Our target is a bacterial protein containing a winged helix-turn-helix domain, and the sequence we work with may be just one domain of it. Our binder is a nanobody. Everything we say about binding, structures and outcomes alike, is computed rather than measured.

Here is the target: RLQARWKDKPIALMPNEYRLLRYLMEQPGHVFSRGQLIAALGKNEQPIDERTVDAWVSRLRRALRDVGAGYPLRTVRSLGYVLDKP

And here is the starting nanobody: QVQLVESGGGLVQAGGSLRLSCAASGFTPSPTSMGWYRQAPGKEREFVAAIFWTLGVTYYADSVKGRFTISRDNAKNTVYLQMNSLKPEDTAVYYCAVDVGFYGLGGKKKTYWGQGTQVTVSS

The two are predicted to dock like this:
């Protein structure tokens, strides 16, 4: 089990949101479709759908904002989600 | 030419501290993350801590949280592992791990490993 932190502050995330964050940070600047995220994150768990991915993204955004990391996770209209390069 | 230079291992009494460092050079593209794994004799290599370049997010294994701190030098591809309140069960060879990113949808992550540095914690 892992704990994620930003500037030594814990990021309050559930396990699947940790997995999402790690996956996005491995390819910063890459726009992932919802289908790509389902395929990457759903294989090791119960089947998930686009609404589940959207919910994880929403919670991850809130957790990053709350810890002070700003708004690095963007929606690209009609395409999907991207974690910005710094 | 890719290089990983680890340092800072040694022998220390329980309750003591050590600081490991790992300097990475020659990576193109730059690392996406750097971190540490450890392996005790007769055991599988296990994750200790990592830091991601994108946001500076750090991850820790539960066994070390609150005692170990990973940090990076912003001017260099160098990470440090500050190990406090060391216990005999922390005895292991500690390996630096460097992950490089990939371009496009089809790229794959590549992990480079250091030679390892011995940490021995006596009771």
């Amino acid at each position: 089990r892992l704990q994620a932190r930003w500037k030594d502050k814990p990021i309050a995330l559930m396990p699947n949101e940790y997995r999402l964050l790690r996956y996005l940070m491995e390819q910063p600047g890459h726009v992932f479709s919802r289908g790509q995220l389902i395929a990457a994150l759903g294989k090791n768990e119960q089947p998930i759908d686009e609404r589940t991915v959207d919910a994880w993204v929403s919670r991850l955004r809130r957790a990053l904002r709350d810890v002070g990391a700003g708004y690095p996770l963007r929606t690209v209209r009609s395409l999907g989600y991207v974690l910005d390069k710094p | 030419q890719v290089q990983l230079v680890e340092s800072g291992g040694g022998l220390v009494q329980a309750g003591g501290s050590l600081r490991l460092s790992c300097a990475a050079s020659g990576f193109t593209p730059s690392p996406t993350s750097m971190g540490w794994y450890r392996q005790a004799p007769g055991k599988e290599r296990e994750f200790v801590a990592a830091i991601f370049w994108t946001l500076g997010v750090t991850y820790y294994a539960d066994s070390v949280k609150g005692r170990f701190t990973i940090s990076r030098d912003n001017a260099k591809n160098t990470v440090y592992l500050q190990m406090n309140s060391l216990k005999p069960e922390d005895t292991a060879v500690y390996y630096c791990a460097v992950d490089v990113g990939f371009y496009g949808l089809g790229g794959k992550k590549k992990t480079y490993w250091g030679q390892g540095t011995q940490v021995t914690v006596s009771s």

We number sequentially along each chain, without an antibody scheme. The site on the target includes an N-terminal strand, L2 to R5, and a helix bearing Y18, R22, M25 and E26. Beside them lie the loop with Q27, P28 and H30, and a nonpolar patch around P72 and L83.

In the starting model, nanobody residues T58, Y60 and D62 form backbone hydrogen bonds with the target's R5, Q3 and R1. CDR2 covers the helix and the patch, while CDR3 reaches the loop. Each trial is compared with the parent sequence, meaning the best design up to that point.

## Trial 1: position 59

We begin in CDR2 with Y59->M, which scores above the parent sequence and replaces it. The tyrosine lay against the target's L2, A4 and M25 and hydrogen bonded to the backbone of Y18. Methionine keeps A4 and picks up R22. A slim, flexible side chain may fit between strand and helix well enough to outweigh the lost bond.

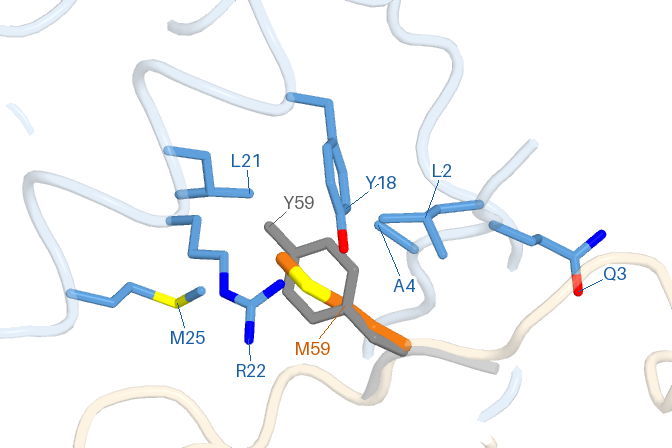
Y59->M near the target's A4, Y18, R22 and M25, with the old side chain gray, the new one orange and target residues blue. The close-ups each come from a single predicted structure, whose polar contacts are dashed; the text counts only contacts that most of the models share.

## Trial 2: position 99

Next comes D99->L in CDR3. It scores above the parent, so we keep it. The aspartate sat close to the target's E26, placing two negative charges together. Leucine rests against that glutamate, and relief of the repulsion is the likely benefit. Elsewhere, the nanobody's T32, Y103 and K109 gain contacts with the target's P28, G29 and Q27, respectively.

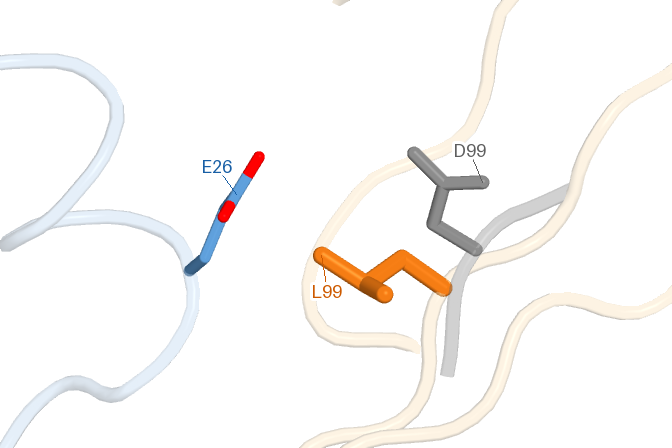
D99->L beside the target's E26.

## Trial 3: position 101

With G101->H, also in CDR3, the design scores above its parent, and the histidine stays. Glycine only grazed the target's E26, whereas histidine lies against Q27, plausibly filling unused space. The nanobody's T54 also gains a hydrogen bond to the backbone of target M25, and its Y103 reaches target K85.

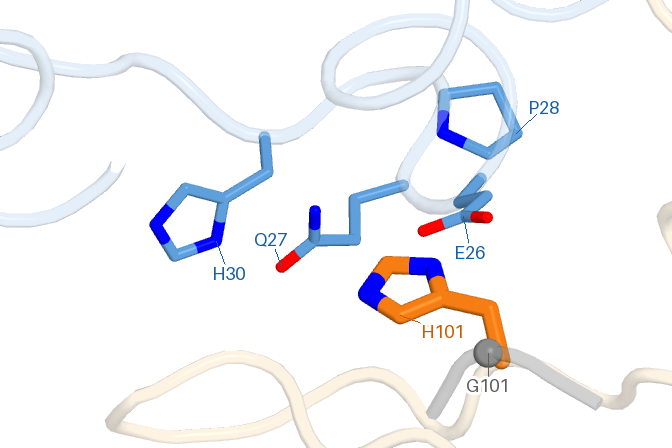
G101->H with the target's E26, Q27, P28 and H30.

## Trial 4: position 55

The CDR2 substitution L55->V scores far below the parent sequence and is dropped. Leucine touches the target's P72 and L83 while its backbone hydrogen bonds to W6. With valine, the prediction settles on no reliable binding arrangement. The shorter side chain may fill the patch less well, but we have no new contacts to check.

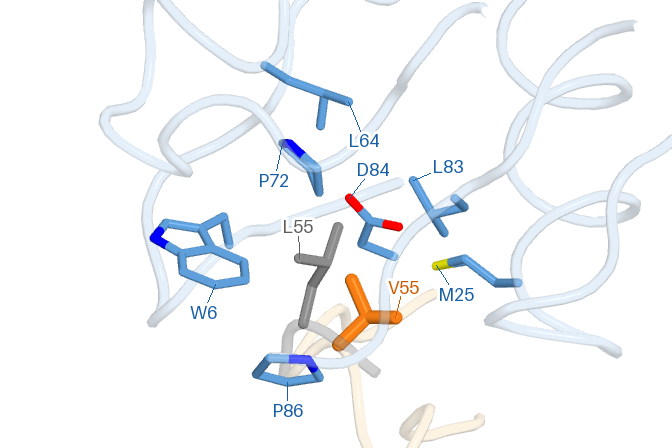
L55->V near the target's W6, P72 and L83.

## Trial 5: positions 32 and 57

Now we pair T32->L in CDR1 with V57->E in CDR2. Together they score far below the parent, and neither is kept. The threonine touched the target's P28, and the valine sat against I11 and M25. The variant cannot be placed on the target with confidence. Burying a charge among those nonpolar residues could be costly, though the bulkier leucine might also be responsible.

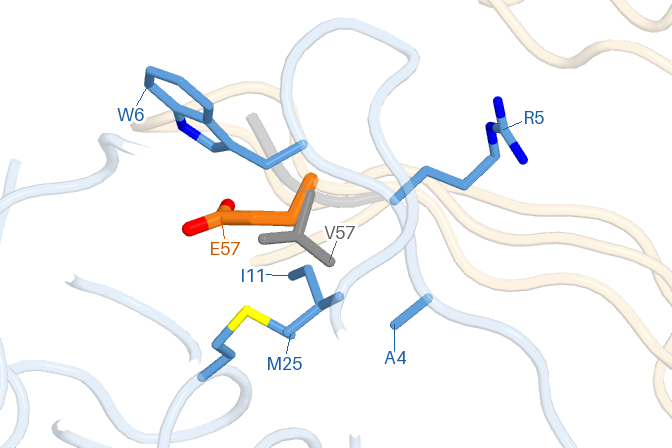
V57->E laid onto the parent's pose, near the target's W6, I11 and M25.

## Trial 6: positions 54, 103 and 107

This trial combines T54->V in CDR2 with Y103->L and G107->P in CDR3. The combination scores above the parent, and all three carry forward.

Valine gives up threonine's hydrogen bond to the target's M25 backbone but nestles among M25, P28, L83 and P86, a fitting home for a nonpolar group. Leucine loses tyrosine's hold on the target's P28 and G29 and only brushes K85. Proline, which may stiffen CDR3, meets target H30 more fully than glycine did. The nanobody's T32 also gains a hydrogen bond to the backbone of target E26. We cannot credit any one substitution.

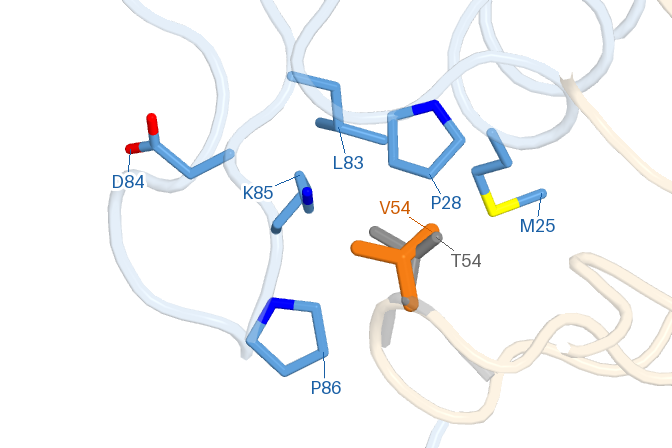
T54->V among the target's M25, P28, L83 and P86.

## Trial 7: positions 52 and 53

Two neighbors in CDR2 change together, F52->Y and W53->L. Scoring above the parent, this design becomes the new parent sequence. At this stage phenylalanine touches the target's R22 and M25, and tyrosine adds E26, where a more polar ring seems suitable. The tryptophan only skimmed target P86, and leucine makes no lasting contact.

Around them, the nanobody's V54 shifts from target P86 to D84, its V57 reaches W6, and its D62 hydrogen bonds to Q3. Its framework residues Y37 and F47 let go of target R22. The gain belongs to the pair.

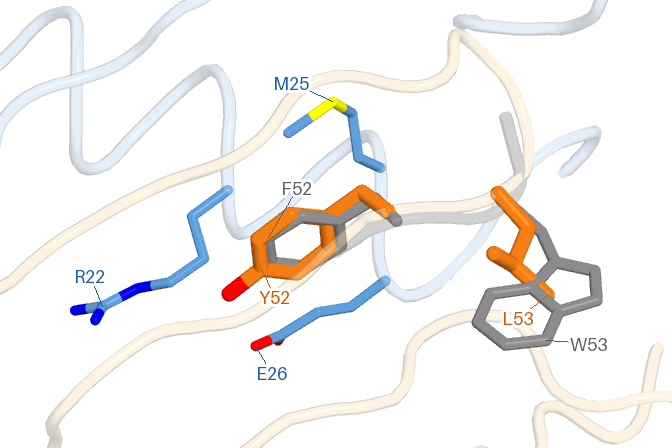
F52->Y and W53->L, with the target's R22, M25 and E26.

## Trial 8: position 55

Here L55->F scores below the parent, so leucine remains. The ring touches the target's M25, P28, L83 and D84, but leucine's P72 contact and backbone bond to W6 are gone. The nanobody's V54 loses target M25 and L83, and its Y52 loses E26. The larger side chain appears to take over its neighbor's space.

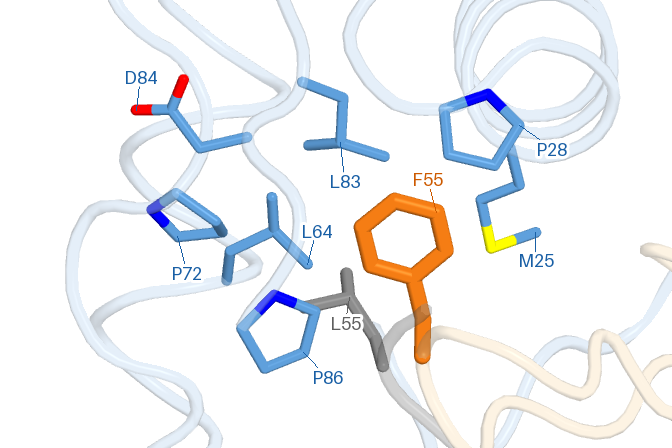
L55->F near the target's M25, P28, P72 and L83.

## Trial 9: position 55

We turn to L55->S, which scores far below the parent and is set aside. No dependable model of the complex emerges. Serine is small and polar, so it presumably cannot replace leucine's nonpolar contact with the target's P72 and L83.

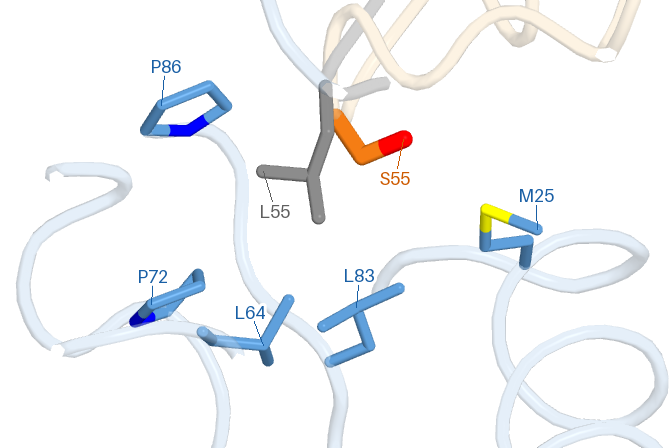
L55->S with the target's M25, P72 and L83.

## Trial 10: position 108

In CDR3, K108->G scores about level with the parent, which we retain. Lysine was only just within reach of the target's H30, and glycine has no consistent partner. There seems to have been little to lose.

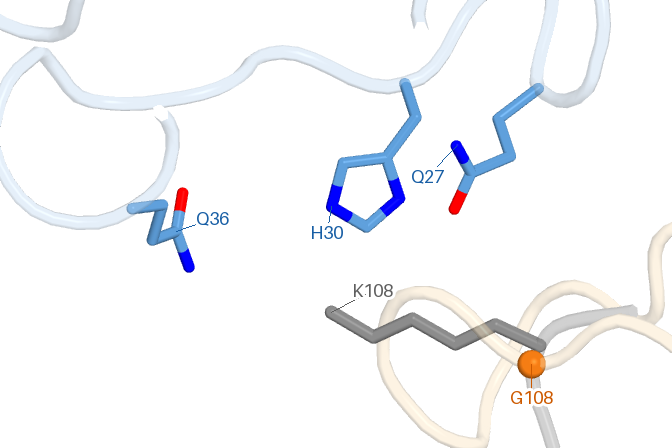
K108->G near the target's Q27, H30 and Q36.

## Trial 11: position 55

L55->V comes up again, now on the current parent sequence. It scores below that parent and is not adopted. This time we can see valine's contacts, and they match leucine's: the target's P72 and L83, plus the backbone bond to W6. The losses are nearby, where the nanobody's V54 leaves target M25 and L83 and its Y52 leaves E26. Leucine's length and shape may help seat the whole loop.

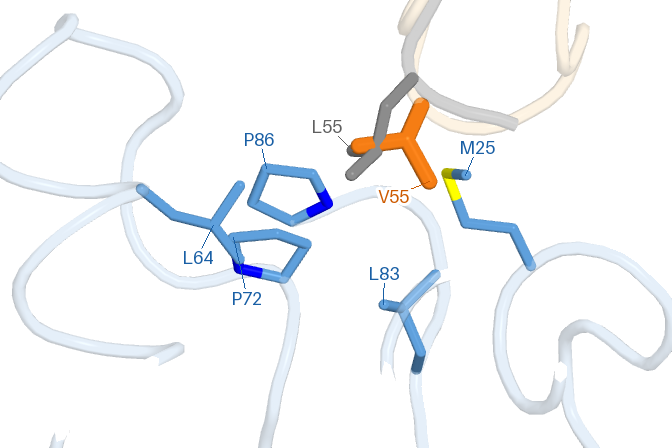
L55->V beside the target's M25, P72 and L83.

## Trial 12: positions 55, 59 and 103

Taken together, L55->F, M59->W and L103->Q score far below the parent. We discard all three. Phenylalanine touches the target's W6, M25, P72 and P86, but lacks the L83 contact and the backbone bond. Tryptophan adds target L2 and Y18 while losing L21, which methionine now reaches. Glutamine, like the leucine before it, hardly meets the target.

The nanobody's T32 also loses target E26 and P28, and its V54 loses M25. Two bulky rings may displace CDR2. Phenylalanine alone was already unfavorable, but we cannot divide the further drop between the other substitutions.

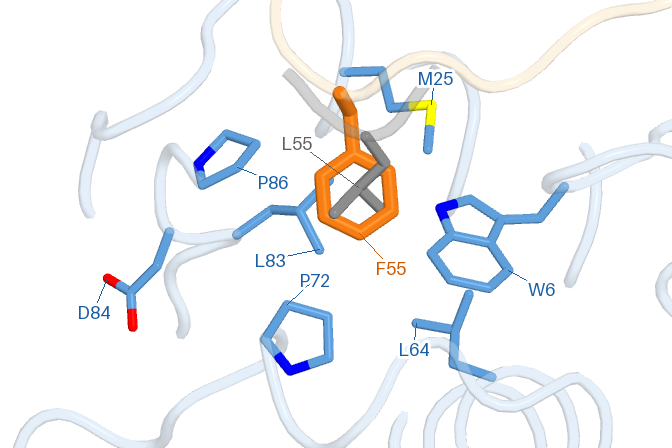
L55->F among the target's W6, M25, P72 and P86.

## Trial 13: position 101

The substitution H101->Y scores much the same as the parent, and histidine stays. Tyrosine preserves the contact with the target's Q27 and adds both contact and a hydrogen bond with H30. Either ring seems acceptable, and the contacts do not explain why the extra bond earns nothing.

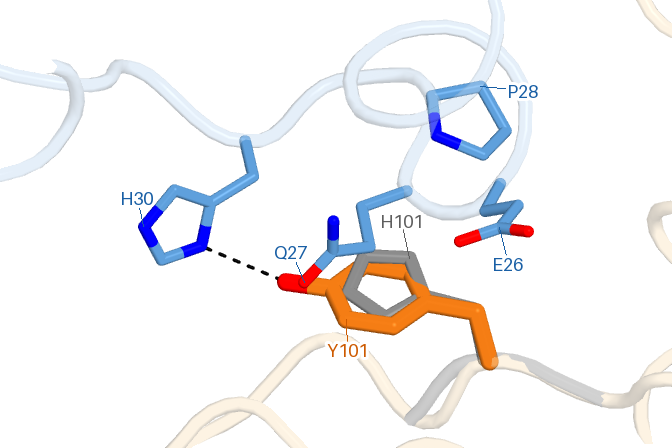
H101->Y with the target's Q27 and H30.

## Trial 14: positions 32, 57 and 58

A design with T32->V, V57->I and T58->S scores below the parent and goes no further. Valine stays by the target's P28 and E26 but cannot make threonine's hydrogen bond to the E26 backbone. Isoleucine retains target W6, I11 and M25, and serine retains the backbone pairing with R5.

Meanwhile the nanobody's Y52, V54 and L55 lose target E26, D84 and L83, respectively. The missing hydroxyl at position 32 is a reasonable suspect, but this trial does not isolate it.

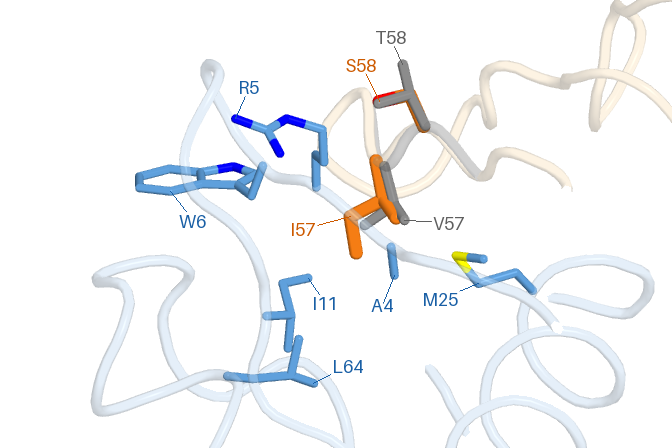
V57->I and T58->S near the target's R5, W6, I11 and M25.

## Trial 15: position 59

With M59->R, the design scores far below the parent, so we keep methionine. Methionine fits against the target's A4, L21 and R22. Arginine gives up A4 and L21, hydrogen bonds to Y18, and brings its positive charge close to R22. The nanobody's Y52 loses target R22, and its V54 loses M25 and L83. Repulsion and lost nonpolar contact probably outweigh the new bond.

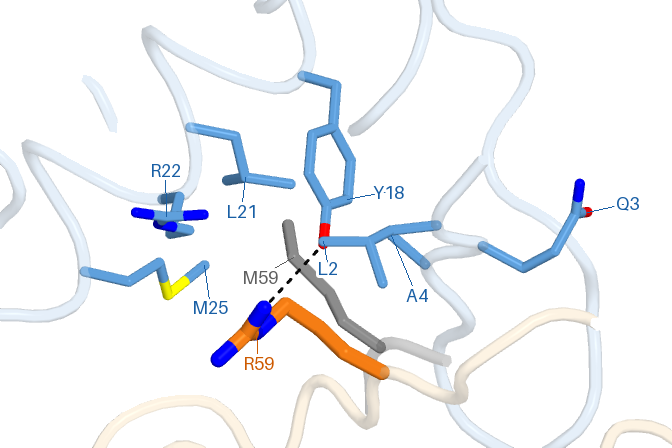
M59->R with the target's A4, Y18, L21 and R22.

## Trial 16: positions 57 and 109

The pair V57->I and K109->T scores roughly even with the parent and is not carried forward. Isoleucine adds the target's L21 to valine's contacts. Threonine, in CDR3, keeps target Q27 but gives up lysine's salt bridge to E26. The nanobody's Y52 also loses target E26, and its D62 loses the added bond to Q3. Gains and losses may cancel, or each may matter little.

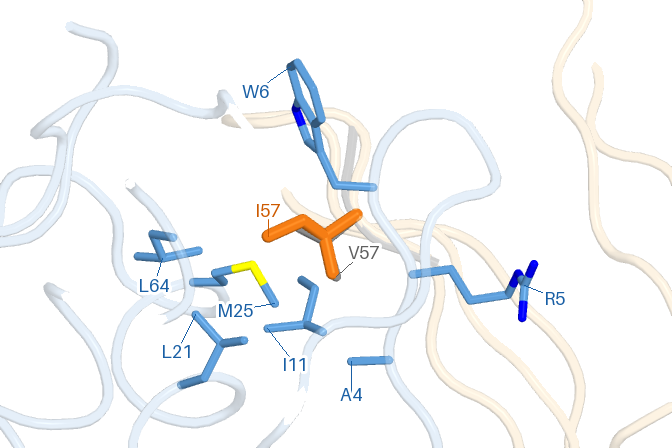
V57->I near the target's W6, I11, L21 and M25.

## Trial 17: position 108

K108->L scores on a par with the parent, leaving lysine in place. Leucine trades a glancing contact with the target's H30 for no persistent contact at all. Taken with the glycine result, this suggests that the side chain contributes little here.

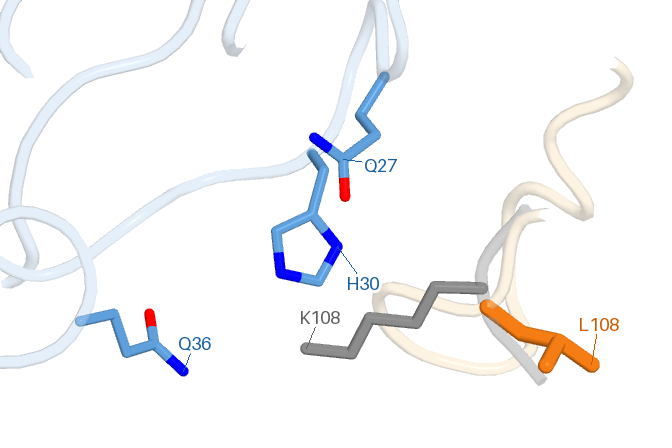
K108->L near the target's Q27, H30 and Q36.

## What this target wants

The best design overall comes from trial 7: QVQLVESGGGLVQAGGSLRLSCAASGFTPSPTSMGWYRQAPGKEREFVAAIYLVLGVTMYADSVKGRFTISRDNAKNTVYLQMNSLKPEDTAVYYCAVLVHFLGLGPKKKTYWGQGTQVTVSS

It carries F52->Y, W53->L, T54->V, Y59->M, D99->L, G101->H, Y103->L and G107->P. It scores far above the starting nanobody, and its interface is predicted with confidence.

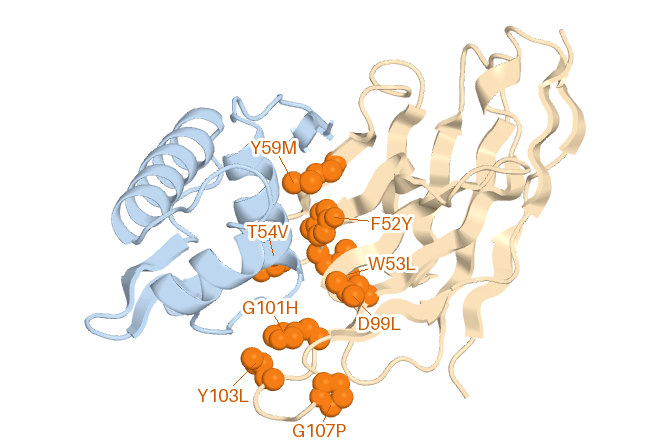
The final complex, with the target pale blue, the nanobody pale orange and side chains that differ from the start as orange spheres.

The predictions favor a binder that pairs its backbone with the target's N-terminal strand, here through positions 58, 60 and 62, and covers the neighboring surface with well-fitted, mostly nonpolar CDR2 side chains. At position 55 they prefer leucine, against target P72 and L83, over the smaller and larger residues tried. At 59 they prefer methionine, against target A4, L21 and R22. The best model also has valines at 54 and 57 and tyrosine at 52 around target M25, although none was tested alone.

Along the target's E26 to H30 stretch, the predictions favor leucine over aspartate at binder position 99 and a polar ring at 101. Threonine at 32 may be worth preserving for its hydrogen bond. Position 108 looks tolerant, and the salt bridge from 109 may be dispensable.

What the predictions disfavor is like charge beside the target's R22 or E26, and substitutions that pull CDR2 away from its M25 and L83, even when they bring new contacts of their own.